The target is the transcriptional regulator MraZ from Pseudomonadota.

Target sequence: MLGGVTHLNLDPKNRLAIPAKYRDILQSLSGGKIVITLESAQCLLIYPENEWGVVRDKVQNLPNSLHPLVKSYQRLVLGYAENLEIDKSGRVLLPAILKQMAKLDKEIVLVGMGNKFELWDKNSWHQETEKALQSSAEDLAQLLNGFNL

Starting minibinder: DDDDDDESEEERERRRRERREARQRIFRALLQLLFHMIRQGDPSEGDIKAILDVIEKVNFTKEEKRLLKSALEIVLQ

Computed backbone of the complex, before any changes:
């Protein structure tokens, strides 16, 4: 499973050097083929190609006529997805539009999340870790208590 | 008559609006959680139970409930 937090810098050509600890795993999982897309305005997602196939199929199967959030989510995750391959030097070129949309600068953080990575700007990651104690389930529980069914 | 109903018509409409808005916030939060679970690929039993509890307790519209149940089934595939 993909795990760990690695602080990195993009090079002047906006290439990401994949940490050596992940290169054999990514080669084994998908032949060094990855997919990068936008999670939201906060970070990028990087999947091994095989894991992306599972996620892509599930996102495509979401019923998108019942609520505009579903279609918007599909456009974000599916529409911005780009297939990349790790080169012989262990690097990938970040698509310029995804770098811009995630507001990535030179200092970035690669976060292993089991089946994927998240790629964050360092400042955005710092802000996110300050909020890390709060969960979506906790937020839902608070809303339920205030809703008074 | 007014004493028995401690609320004016405007207060009752405000409460209905607030409940609708709260339901919508809960729906969006739950949908975002389901999206997250699709991306993660390994949903915990606790998260599944929490989602089911919310679906039972909140009076979602028929279309909201149908979407949430469909998304949950996709998560569990």
């Amino acid at each position: 499973m993909l795990g760990g937090v690695t602080h990195l810098n993009l090079d002047p050509k906006n290439r990401l050097a994949i940490p050596a600890k992940y290169r054999d795993i990514l080669q084994s999982l998908s032949g060094g083929k990855i997919v990068i897309t936008l999670e939201s305005a906060q970070c990028l997602l990087i999947y091994p190609e095989n894991e992306w196939g599972v996620v892509r199929d599930k996102v495509q199967n979401l019923p998108n006529s019942l609520h505009p959030l579903v279609k918007s989510y599909q456009r974000l995750v599916l529409g911005y997805a780009e297939n990349l391959e790790i080169d012989k030097s262990g690097r990938v070129l970040l698509p310029a539009i995804l770098k811009q949309m995630a507001k990535l600068d030179k200092e970035i953080v690669l976060v292993g999340m089991g089946n994927k990575f998240e790629l964050w700007d360092k400042n955005s990651w710092h802000q996110e870790t300050e909020k890390a104690l709060q969960s979506s389930a906790e937020d839902l529980a608070q809303l339920l208590n205030g809703f008074n069914l | 008559d007014d004493d028995d109903d401690d609320e004016s018509e405007e207060e009752r409409e405000r409460r209905r609006r607030e409940r609708r808005e709260a339901r919508q916030r809960i729906f969006r939060a739950l949908l975002q959680l389901l999206f997250h679970m699709i991306r993660q690929g390994d949903p915990s039993e606790g998260d599944i139970k929490a989602i089911l509890d919310v679906i039972e307790k909140v009076n979602f519209t028929k279309e909201e409930k149908r979407l949430l149940k469909s998304a949950l089934e996709i998560v569990l595939q």

All structures and outcomes here come from computed predictions, not from binding measurements.

## Round 1: K57F

The binder replacement K57F ranks lower than the starting design. The lysine lies against target L149, whereas the phenylalanine finds no lasting partner, so the added hydrophobic surface apparently goes unused. The starting design remains the parent.

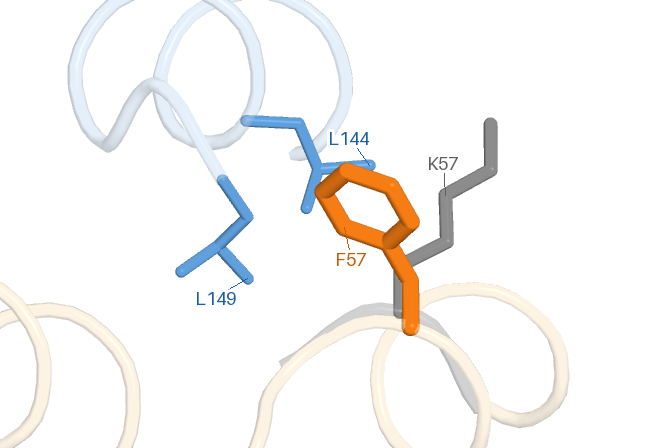
K57F near target L144 and L149, with the old side chain in gray, the new one in orange and target residues in blue. Throughout, dashed lines are the polar contacts of just the one model drawn; the text counts only contacts that most of the models share.

## Round 2: R39I

R39I, in binder helix 1, is predicted to strengthen binding. The arginine forms a salt bridge with target E39 and a hydrogen bond to Y73. Isoleucine gives these up and nestles among target E39, L45, Y73, V77 and K116, keeping a backbone hydrogen bond to Y47. Filling this largely nonpolar site seems to be worth more than pairing the charges. This variant becomes the parent.

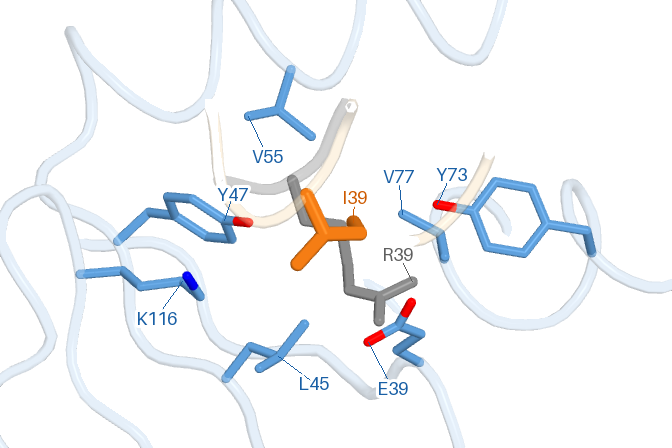
R39I among target E39, L45, Y47, Y73, V77 and K116.

## Round 3: K57Q

With K57Q, predicted affinity is essentially unchanged. In this parent the helix 2 lysine only grazes target F147, and glutamine only grazes L144. The charge appears dispensable at this marginal position, and the parent stays.

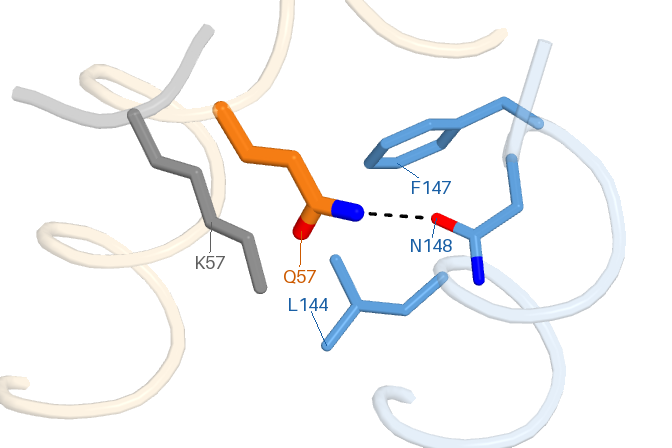
K57Q beside target L144, F147 and N148.

## Round 4: L31I+H36F+I74Y

L31I+H36F+I74Y ranks far lower and is dropped. In the parent, L31 rests on target L69, H36 brushes E39, and I74 sits against K58, N61 and L62. The variant cannot be placed reliably on the target, so its new contacts are unknown. The larger rings or the altered branching could disturb the fit, but no single replacement can be blamed.

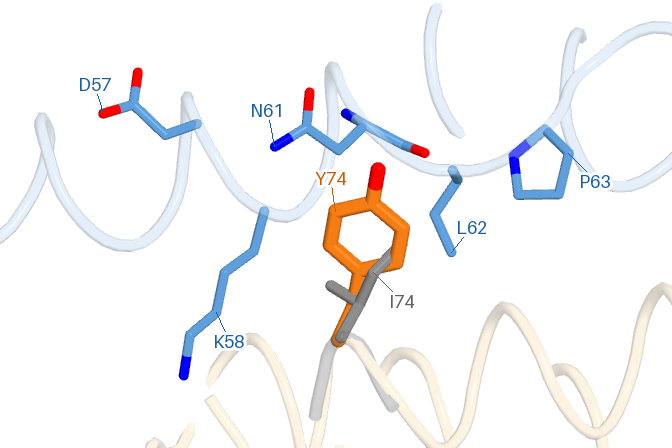
I74Y laid onto the parent's pose, near target K58, N61, L62 and P63.

## Round 5: R28Y

R28Y ranks level with the parent. The arginine in helix 1 leans on target L69, and tyrosine touches both L69 and H67. The ring's wider reach brings no evident benefit, and it is not kept.

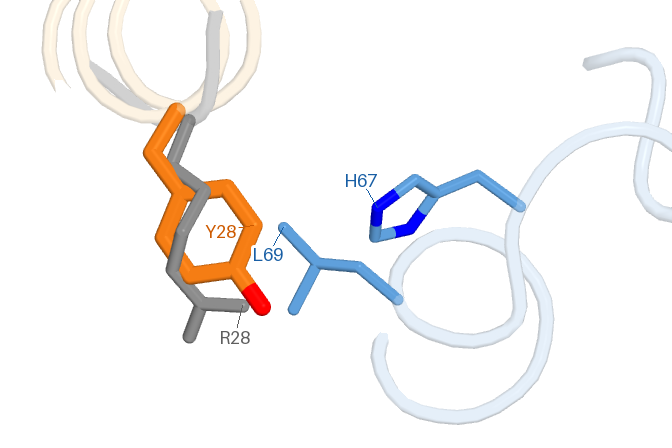
R28Y next to target H67 and L69.

## Round 6: L67I

Predicted affinity decreases with L67I, in binder helix 3. Leucine meets target P63, L66 and V70, while isoleucine keeps L66 and trades the others for H67. A side chain that branches close to the backbone may sit awkwardly against this target loop. The parent is retained.

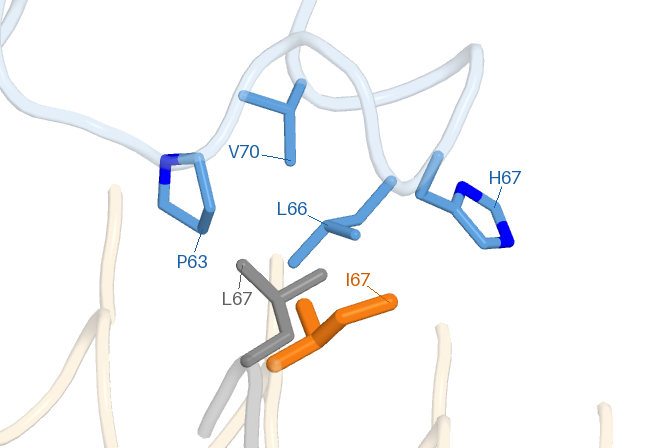
L67I facing target P63, L66, H67 and V70.

## Round 7: L67G

L67G ranks higher and becomes the parent. Glycine surrenders the leucine's packing and scarcely reaches target L66. Helix 1, however, gains contacts: binder F27 meets target L66, and binder R28 and L31 meet H67. Meanwhile binder L31 loses target L69, and binder S70 loses P63. Removing the side chain may let the target loop settle against helix 1, which isoleucine would not make room for.

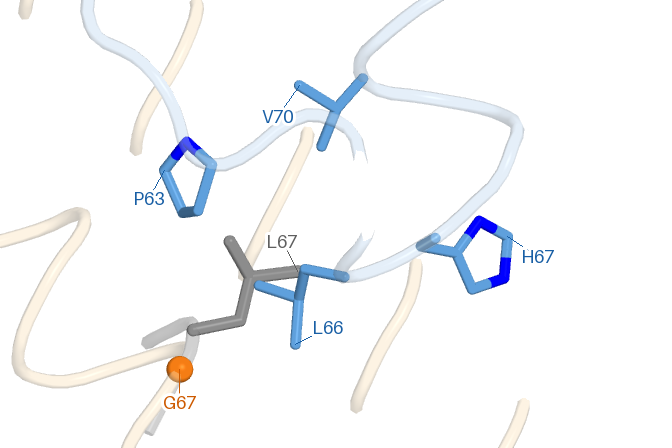
L67G with target P63, L66, H67 and V70.

## Round 8: R25Q

R25Q leaves the ranking about where it was and is not adopted. The helix 1 arginine has no stable partner, and glutamine makes only glancing contact with target L143. Binder R23 and V54 pick up packing elsewhere, without a clear effect.

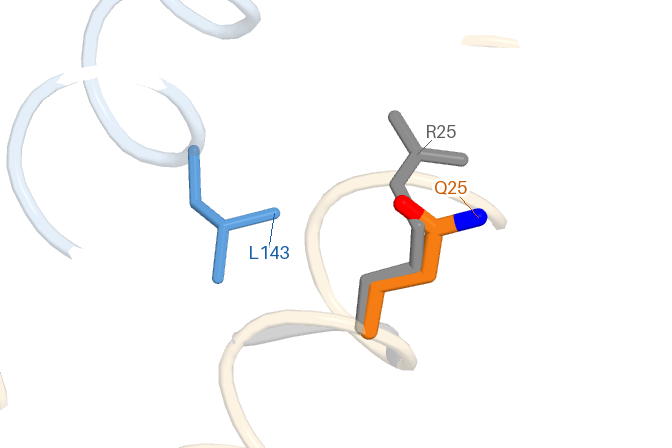
R25Q near target L143.

## Round 9: F27E+R28K+I74K

F27E+R28K+I74K is predicted to weaken binding greatly, and the parent stands. F27 covers target L66 and H67, R28 adjoins H67, and I74 contacts K58, N61 and L62. The variant has no dependable pose. Putting charges in place of hydrophobic side chains, including a lysine beside target K58, is a plausible cause, though the effects cannot be separated.

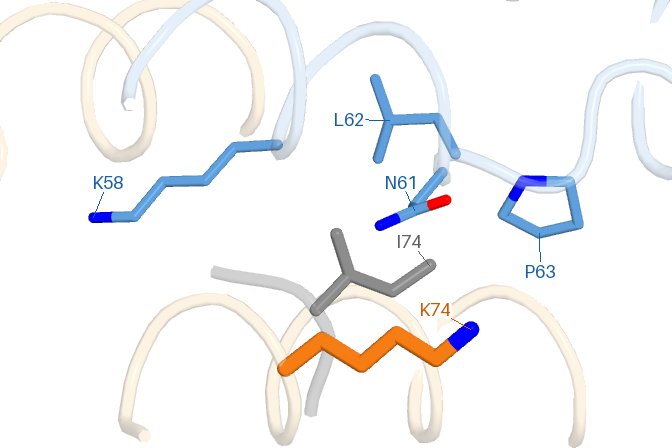
I74K with target K58, N61, L62 and P63.

## Round 10: F35Y+K57S+V58I

F35Y+K57S+V58I brings a large decrease in predicted affinity and is set aside. Binder F35 lies among target L62, L69, V70 and Y73. Tyrosine keeps only Y73 of these and reaches V77, which binder I39 loses. S57 skims target L149, and I58 adds L149 to the valine's contact with F147. A hydroxyl may be unwelcome in the nonpolar site around position 35, but that replacement is not tested alone.

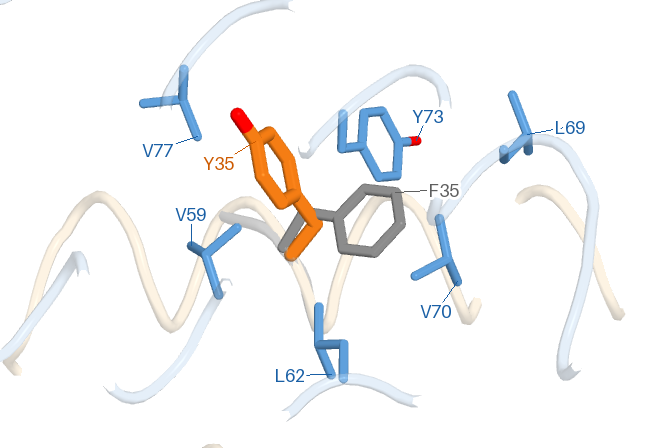
F35Y among target L62, L69, V70, Y73 and V77.

## Round 11: L33M

The ranking holds roughly steady with L33M, in helix 1. Leucine has no consistent contact, whereas the longer, flexible methionine reaches target S136 and L140. Binder L30, L31 and A50 also gain packing, yet the variant does not displace the parent.

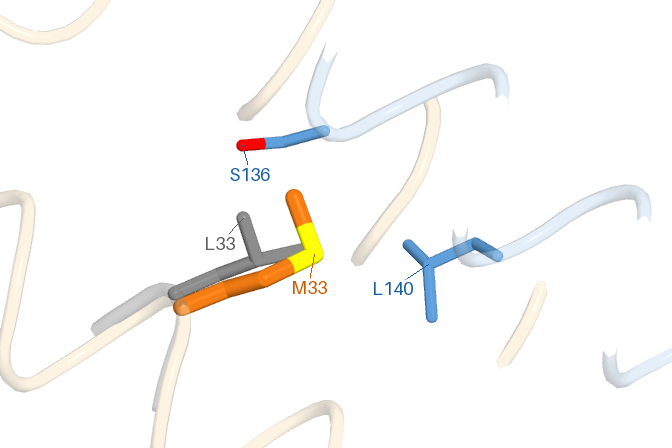
L33M beside target S136 and L140.

## Round 12: Q24E+L30I+L33M

Predicted affinity increases with Q24E+L30I+L33M, and all three replacements carry forward. None of the old helix 1 side chains holds a regular contact in the parent. Now E24 hydrogen-bonds to target H67, I30 rests on L140, and M33 again meets S136 and L140. Since L33M alone is neutral, the gain probably needs Q24E, L30I or both, perhaps acting together with the methionine.

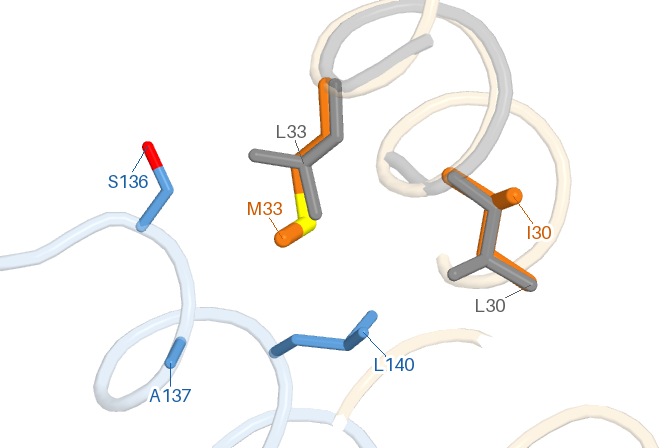
L33M and L30I against target S136, A137 and L140.

## Round 13: L31F

L31F ranks below the parent and is discarded. Leucine fits against target H67, L69 and V70, while phenylalanine leaves H67 and extends to L62 and Y73. Binder F35, one helical turn along, gains target V59 but loses L69, V70 and its backbone hydrogen bond to Y73. The two rings seem to compete for the same patch.

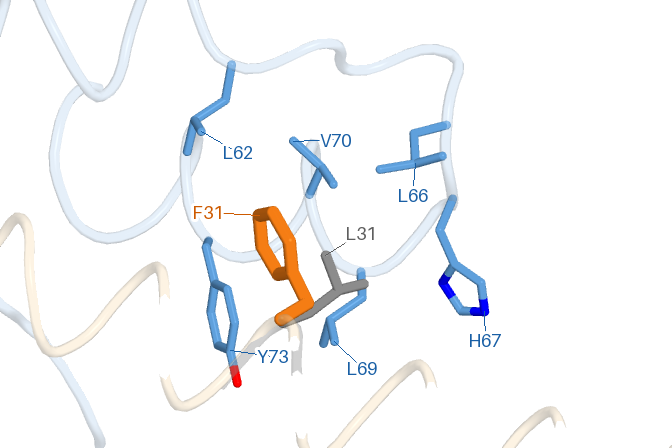
L31F with target L62, H67, L69, V70 and Y73.

## Round 14: V75Y

V75Y, in helix 3, is predicted to weaken binding sharply, so the parent stays. Both valine and tyrosine make a backbone hydrogen bond to target K58, and the local contacts therefore do not explain the result. Farther off, binder I26, I30 and L31 lose target L143, L140 and L69, respectively. The bulky ring may shift how the binder's helices sit together.

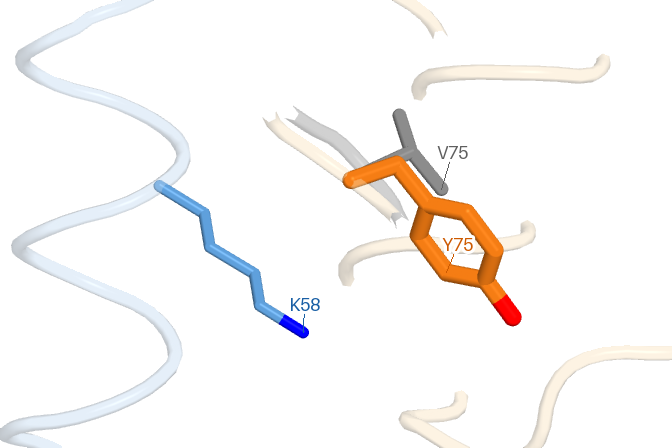
V75Y near target K58.

## Round 15: F35P

With F35P the design ranks much lower and is not kept. Proline preserves the contacts with target Y73 but abandons L62, L69 and V70. Binder L31 also slips off L69 and V70, and R28 off H67. Losing the ring probably leaves the hydrophobic patch unfilled, and proline may distort helix 1 as well.

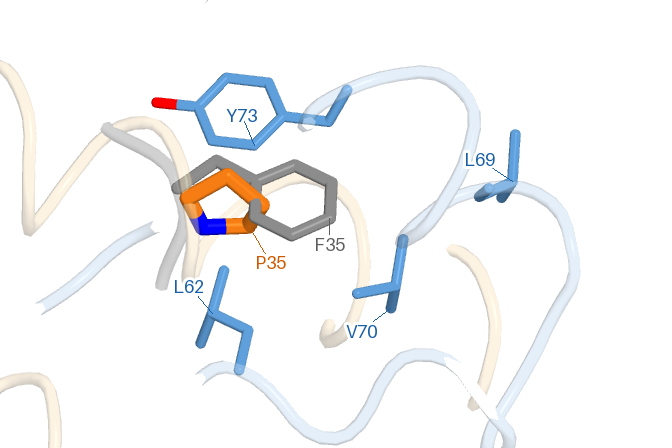
F35P facing target L62, L69, V70 and Y73.

## Round 16: A22L+Q40D+K57Q

A22L+Q40D+K57Q has little effect on predicted affinity, and the parent is retained. L22 adds target G146 to the alanine's contact with F147, and Q57 rests on L144 as the lysine does. D40 turns the glutamine's hydrogen bond with target K116 into a salt bridge, but also lies near the negatively charged E118. Attraction and repulsion may offset each other.

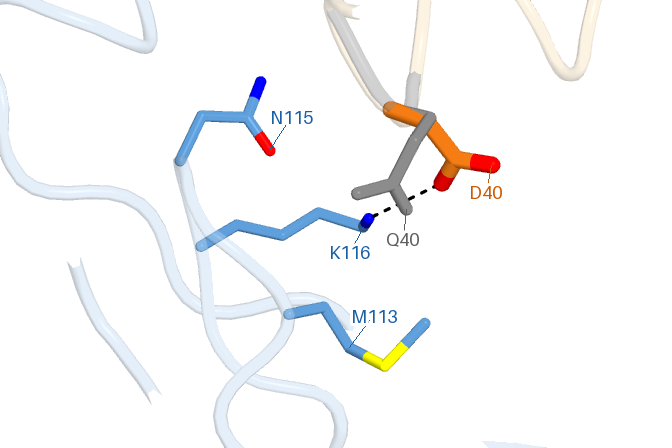
Q40D beside target M113, N115 and K116.

## Final design and the target's preferences

The best design is the round 12 variant, Q24E+L30I+L33M+R39I+L67G relative to the start. It ranks far higher than the starting design, and its interface is modelled with confidence.

Final sequence: DDDDDDESEEERERRRRERREARERIFRAILQMLFHMIIQGDPSEGDIKAILDVIEKVNFTKEEKRGLKSALEIVLQ

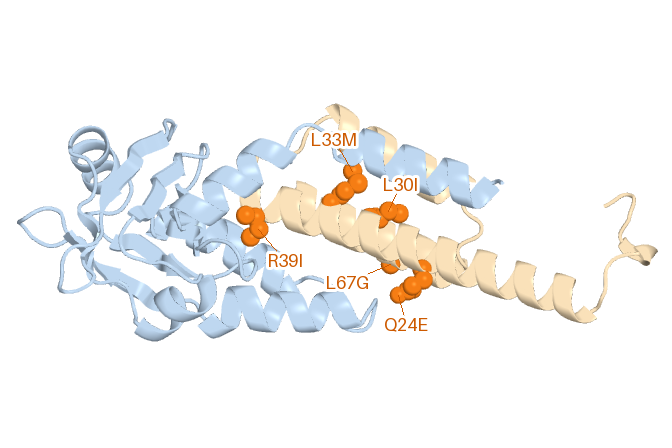
The final complex, with the target in pale blue, the binder in pale orange and the side chains that differ from the start as orange spheres.

The predictions favor a mainly hydrophobic face on binder helix 1. Isoleucine at 39 suits the site around target L45, Y73 and V77 better than arginine. Phenylalanine at 35 covers target L62, L69, V70 and Y73, with leucine preferred to a second ring at 31. Binder I26, I30, M33, V54 and V58 line the target stretch from S136 to F147, although their individual importance is not established.

Around the target loop from L62 to H67, the predictions favor glycine at binder position 67 over leucine or isoleucine. Binder F27 and I74 are best left in place, though they are only altered in combinations. Binder E24 and Q40 supply hydrogen bonds to target H67 and K116, while positions 25, 28 and 57 tolerate some change without benefit.

The replacements to avoid, by these predictions, are proline and possibly tyrosine at 35, phenylalanine at 31 or 57, isoleucine at 67, tyrosine at 75, and probably charged side chains at 27 and 74.